Researcher: The binder covers a surface of helices, strands and loops, where phenylalanines lie among arginines, on UPF0102 protein GKE72_08075 from Eubacteriales.

The target is: MNTRKIGTVQEQRVAGWLKQHGYDIVEHNFSCRFGEIDLIARKDGYLIFVEVKYRSNRGYGSPCEAVDHRKQKRISNAAAFYLRRYGYPMDQPCRFDVAQVSADAVELMENAFAYCGNFSM

The starting antibody Fv is: VH: EVQLVQSGAEVKKPGSSVKVSCKASGGTYDFYNDSWVRQAPGQGLEWMGGILNINGDTNYAQKFQGRVTITADESTSTAYMELSSLRSEDTAVYYCARLIISLGEEKIWGQGTLVTVSS VL: NFMLTQPHSVSESPGKTVTISCTRSSGSIRKNDVYWYQQRPGSAPTTVIYRDDKRRSGVPDRFSGSIDSSSNSASLTISGLKTEDEADYYCQSDDSSLSAEVFGGGTKLTVL

Modeller: Every structure and binding effect discussed here is computed, not measured. Numbering runs sequentially along each chain rather than following an antibody scheme. Binder residues are marked VH or VL, and unmarked ones are the target's.

Researcher: With the start as the working design, what does VL Arg51Asp do?

Modeller: It is predicted to weaken binding. The CDR-L2 arginine rests against Arg85 despite their shared charge. Aspartate looks complementary, but the mutant cannot be placed reliably, so lost packing is only a possible explanation.

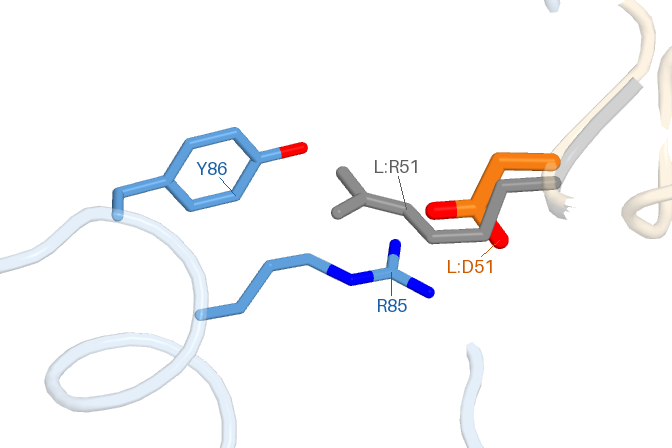
VL Arg51Asp overlaid on the earlier pose near Arg85 and Tyr86, with the old side chain gray, the new one orange and target residues blue. Dashes in these pictures mark polar contacts in a single prediction; some don't hold up in repeat predictions, and the text doesn't count them.

Researcher: What about VH Ile54Gln, in CDR-H2?

Modeller: It scores far above the start and becomes the working design. Isoleucine touches Asn118 and Phe119, whereas glutamine has no lasting partner. Elsewhere, VH Leu52 gains Phe119, VH Ile101 gains Arg84, and the VL Ser99 backbone hydrogen-bonds to Arg33. Arg33 loses both its salt bridge with VL Asp94 and its closeness to positive VH Lys107. The benefit may come from the surrounding interface settling differently.

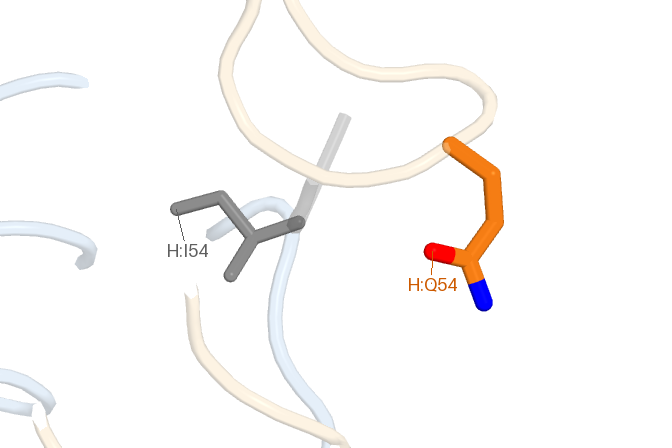
VH Ile54Gln, with the old binder overlaid on the new pose and no target residue near enough to draw.

Researcher: And VL Asp94Asn, in CDR-L3?

Modeller: Predicted binding falls sharply. Both side chains lie against Arg33, so the negative charge probably matters even without a steady salt bridge. VL Ser96 also trades its hydrogen bond to Glu36 for one to the Cys32 backbone, and VL Ser99 lets go of Arg74.

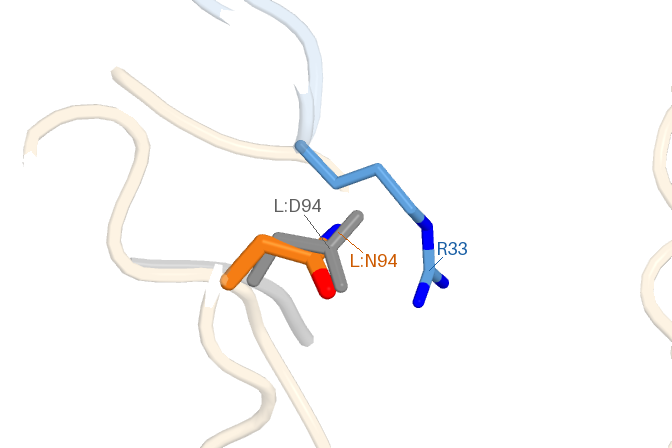
VL Asp94Asn beside target Arg33.

Researcher: How does VL Asp33Trp fare?

Modeller: It scores far below the working design. This CDR-L1 aspartate forms a salt bridge with Arg85. Tryptophan removes the charge and adds bulk, either of which could hurt, but its contacts are uncertain.

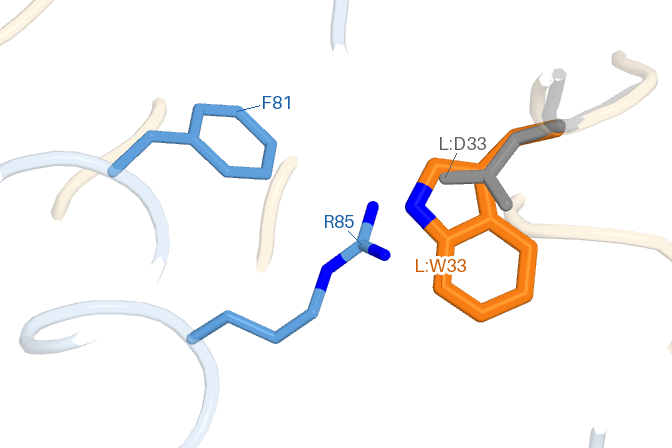
VL Asp33Trp overlaid on the earlier pose, with target Phe81 and Arg85.

Researcher: What happens with VH Leu52Asn?

Modeller: It is predicted to weaken binding greatly. The CDR-H2 leucine nestles against Phe34 and Phe119. No dependable pose emerges for the mutant, though a polar amide plausibly suits those rings poorly.

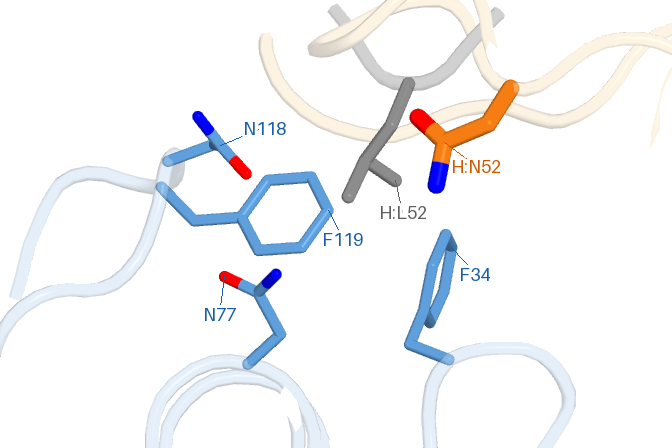
VH Leu52Asn among target Phe34, Asn77, Asn118 and Phe119.

Researcher: And VL Arg30Lys, in CDR-L1?

Modeller: It scores about level and is not kept. Arginine only grazes Thr3 and Lys5, while lysine makes a backbone hydrogen bond to Lys5. VL Ser96 switches from Glu36 to the Cys32 backbone. Either basic residue seems acceptable at this edge.

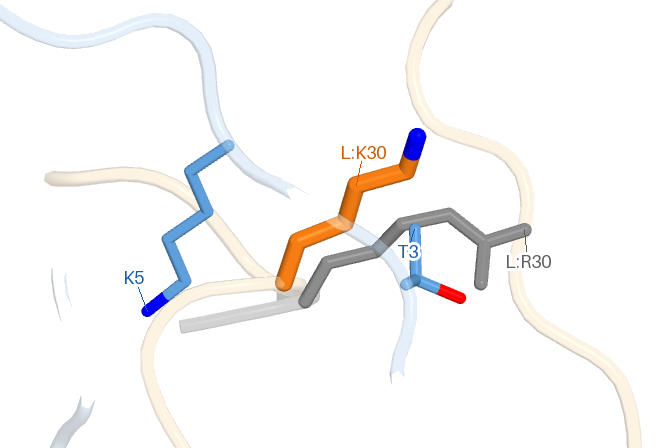
VL Arg30Lys near target Thr3 and Lys5.

Researcher: What does VL Ser99Tyr do in CDR-L3?

Modeller: Predicted binding is essentially unchanged, so serine stays. Its hydrogen bonds with Arg33 and Arg74 give way to tyrosine packing against Phe34 and Arg74, and VL Ser96 loses a backbone bond to Arg74. The new packing may just repay the lost bonds.

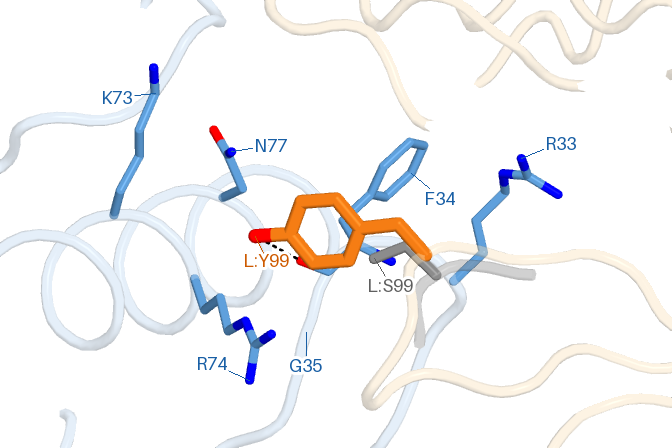
VL Ser99Tyr with target residues including Arg33, Phe34 and Arg74.

Researcher: How about VH Ile101Asp, in CDR-H3?

Modeller: That mutant scores far below the working design. Isoleucine sits against Phe34, Phe81 and Arg84. The aspartate's placement is unresolved, but burying a charge beside aromatic rings would probably cost more than Arg84 could offer.

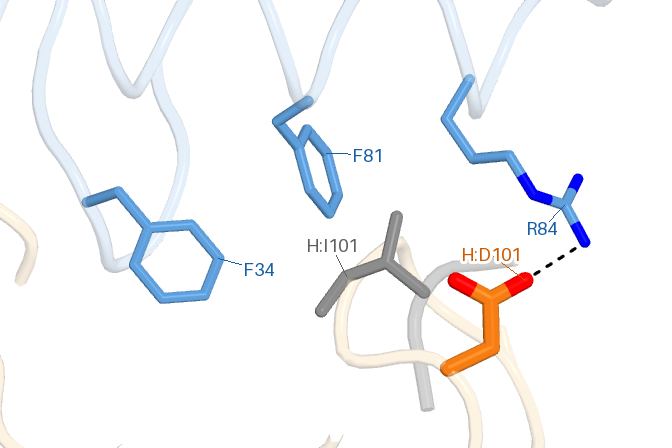
VH Ile101Asp with target Phe34, Phe81 and Arg84.

Researcher: And VH Glu105Ser, in the same loop?

Modeller: It is predicted to weaken binding. Glutamate lies along Phe81 and Arg85 and salt-bridges the latter, while serine offers only a hydrogen bond to Arg85. Elsewhere, new hydrogen bonds reach Arg33 and Ser31, but CDR-L3 loses bonds to Glu36 and Arg33, and VH Lys107 nears Arg33 again.

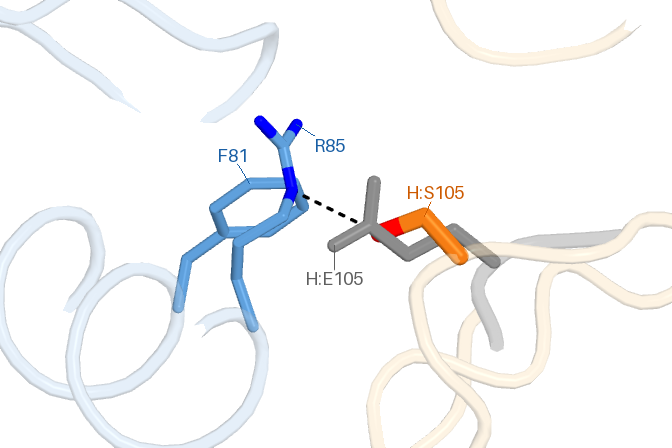
VH Glu105Ser beside target Phe81 and Arg85.

Researcher: What comes of VH Gly56Asp?

Modeller: It is predicted to strengthen binding and joins the working design. This CDR-H2 glycine merely brushes Asn118, aspartate holds no consistent contact, and VH Ile101 loses Arg84. Those contacts don't explain the gain. Longer-range attraction to this basic surface is one possibility.

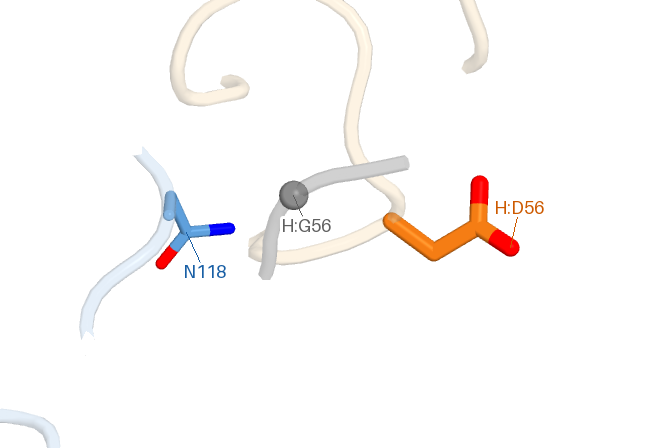
VH Gly56Asp near target Asn118.

Researcher: What about VL Ser99Glu?

Modeller: It scores below the new working design. Serine hydrogen-bonds to Arg74 and the Arg33 backbone. Glutamate salt-bridges Arg74 and makes a backbone bond with Arg33, while VH Ile101 regains Arg84 and VL Glu101 loses its packing against Arg33. Disturbing that packing may outweigh the added salt bridge.

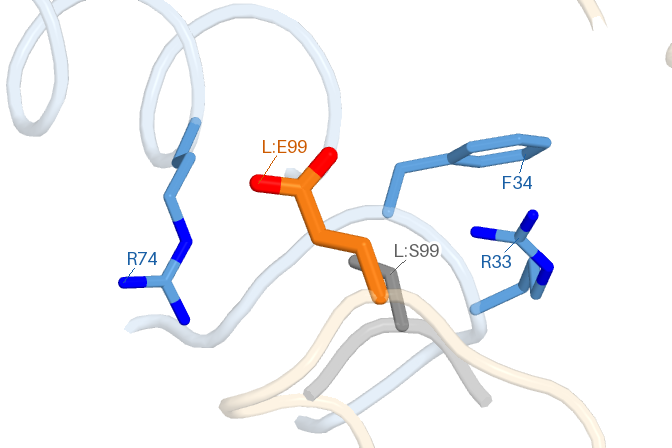
VL Ser99Glu with target Arg33, Phe34 and Arg74.

Researcher: And VH Glu105Asp?

Modeller: Modelled binding weakens. The Arg85 salt bridge survives, but the shorter side chain misses Phe81. New contacts from VH Asn55 to Asn118 and from VH Leu103 to Tyr86 and Gly87 apparently don't compensate, suggesting that length matters alongside charge.

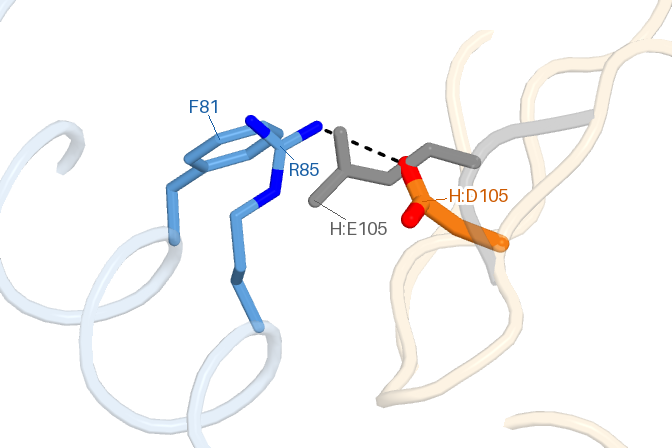
VH Glu105Asp beside target Phe81 and Arg85.

Researcher: How does VH Glu105Tyr compare?

Modeller: It scores far below the working design. A ring might in principle meet Phe81, but it cannot replace the salt bridge to Arg85. How this mutant sits remains unclear.

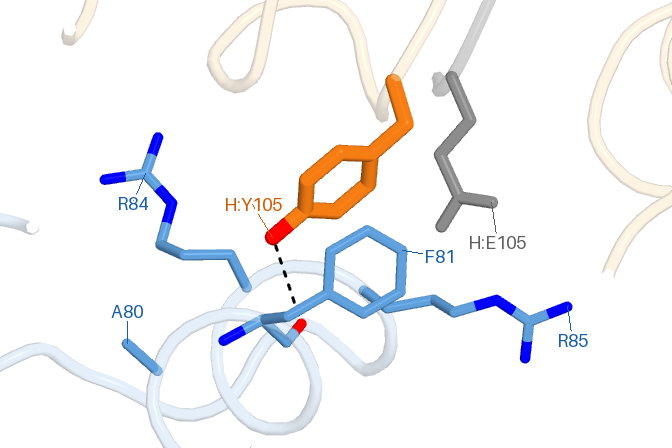
VH Glu105Tyr among target Ala80, Phe81, Arg84 and Arg85.

Researcher: What does VH Ile101Phe do?

Modeller: It is predicted to weaken binding. Both residues touch Phe34 and Phe81, so the contacts alone give no reason. Since aspartate fares much worse, I infer that the site needs hydrophobicity and prefers isoleucine's shape.

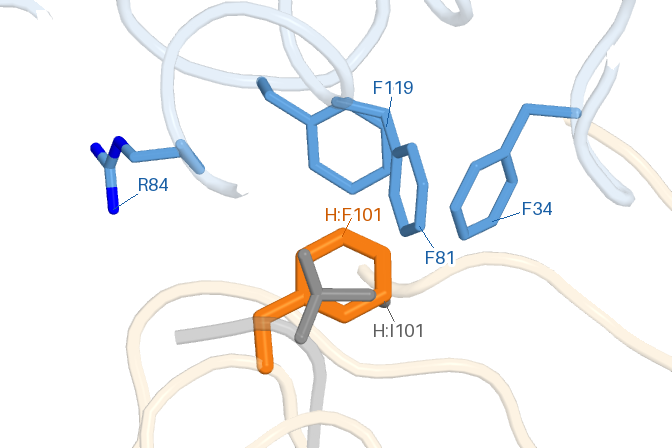
VH Ile101Phe among target Phe34, Phe81, Arg84 and Phe119.

Researcher: And VH Glu105Lys?

Modeller: Expected binding drops steeply. Lysine would put a positive charge where glutamate pairs with Arg85 and leans on Phe81. Repulsion is plausible, although there is no trustworthy pose to show it.

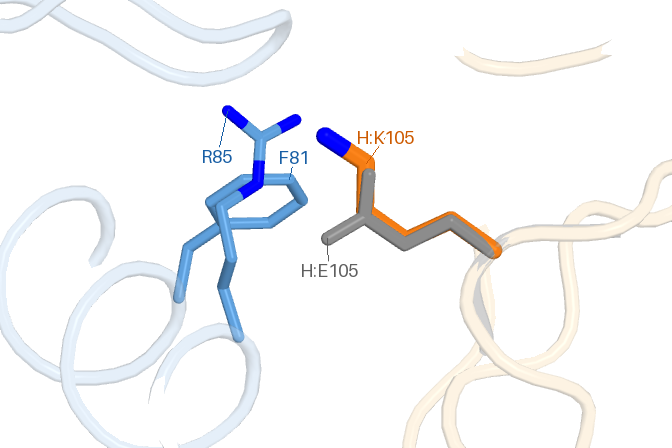
VH Glu105Lys overlaid on the earlier pose, with target Phe81 and Arg85.

Researcher: What about VL Glu101Thr, in CDR-L3?

Modeller: It scores far below the working design. Glutamate both lies against Arg33 and salt-bridges it, whereas short, neutral threonine hardly reaches it, which probably explains the drop. VL Ser99 also loses its bond to the Arg33 backbone, while VL Arg30 and VL Lys31 gain backbone bonds to Lys5.

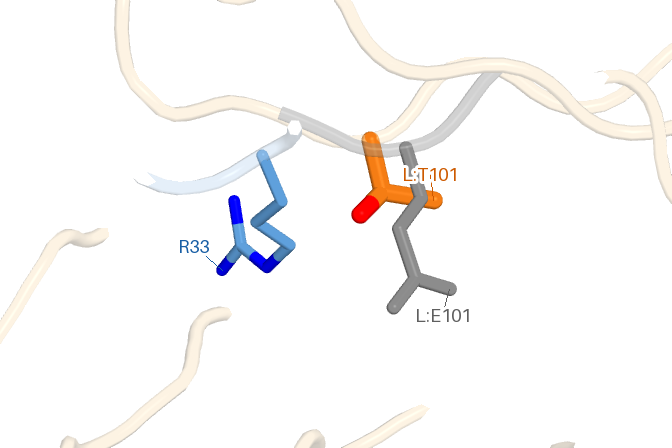
VL Glu101Thr beside target Arg33.

Researcher: How does VH Lys107Arg fare, in CDR-H3?

Modeller: It scores above the working design and is kept. Either residue places a positive charge near Arg33, so the direct contact doesn't account for the gain. A new backbone hydrogen bond from VL Ser97 to Arg74 may contribute.

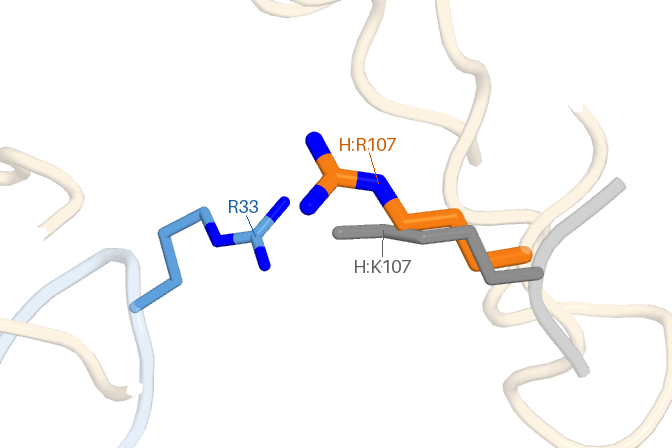
VH Lys107Arg beside target Arg33.

Researcher: Which design ranks highest overall?

Modeller: VH Ile54Gln/Gly56Asp/Lys107Arg, with VL unchanged. It scores far above the start, and its interface is predicted with confidence.

Its sequence is: VH: EVQLVQSGAEVKKPGSSVKVSCKASGGTYDFYNDSWVRQAPGQGLEWMGGILNQNDDTNYAQKFQGRVTITADESTSTAYMELSSLRSEDTAVYYCARLIISLGEERIWGQGTLVTVSS VL: NFMLTQPHSVSESPGKTVTISCTRSSGSIRKNDVYWYQQRPGSAPTTVIYRDDKRRSGVPDRFSGSIDSSSNSASLTISGLKTEDEADYYCQSDDSSLSAEVFGGGTKLTVL

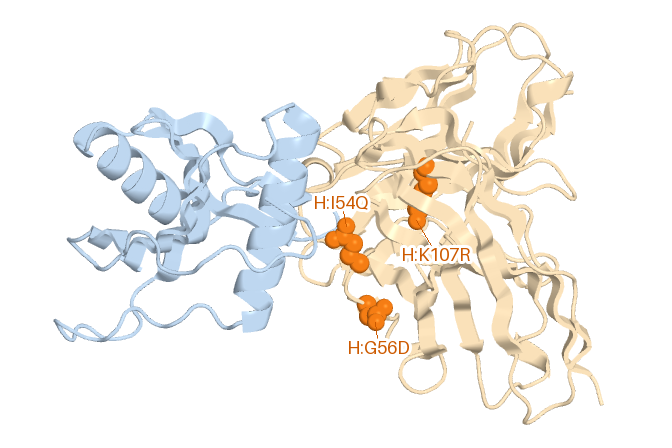
The whole final complex, with the target pale blue, the binder pale orange and side chains that differ from the start as orange spheres.

Researcher: So what does this target want from a binder?

Modeller: The predictions favor a hydrophobic center bordered by acids. VH Leu52 and VH Ile101 cover Phe34, Phe81 and Phe119, alongside the untested VH Phe31. VL Asp94 and VL Glu101 pair with Arg33, while VL Asp33 and VH Glu105 pair with Arg85, that glutamate being long enough to touch Phe81 too. They also favor VH Gln54, VH Asp56 and VH Arg107, apparently for indirect reasons.

They disfavor polar replacements in the center, and neutralizing, reversing or shortening those acids where tried. Charge matching alone is a poor guide, since VL Arg51Asp and VL Ser99Glu both score lower despite neighboring target arginines.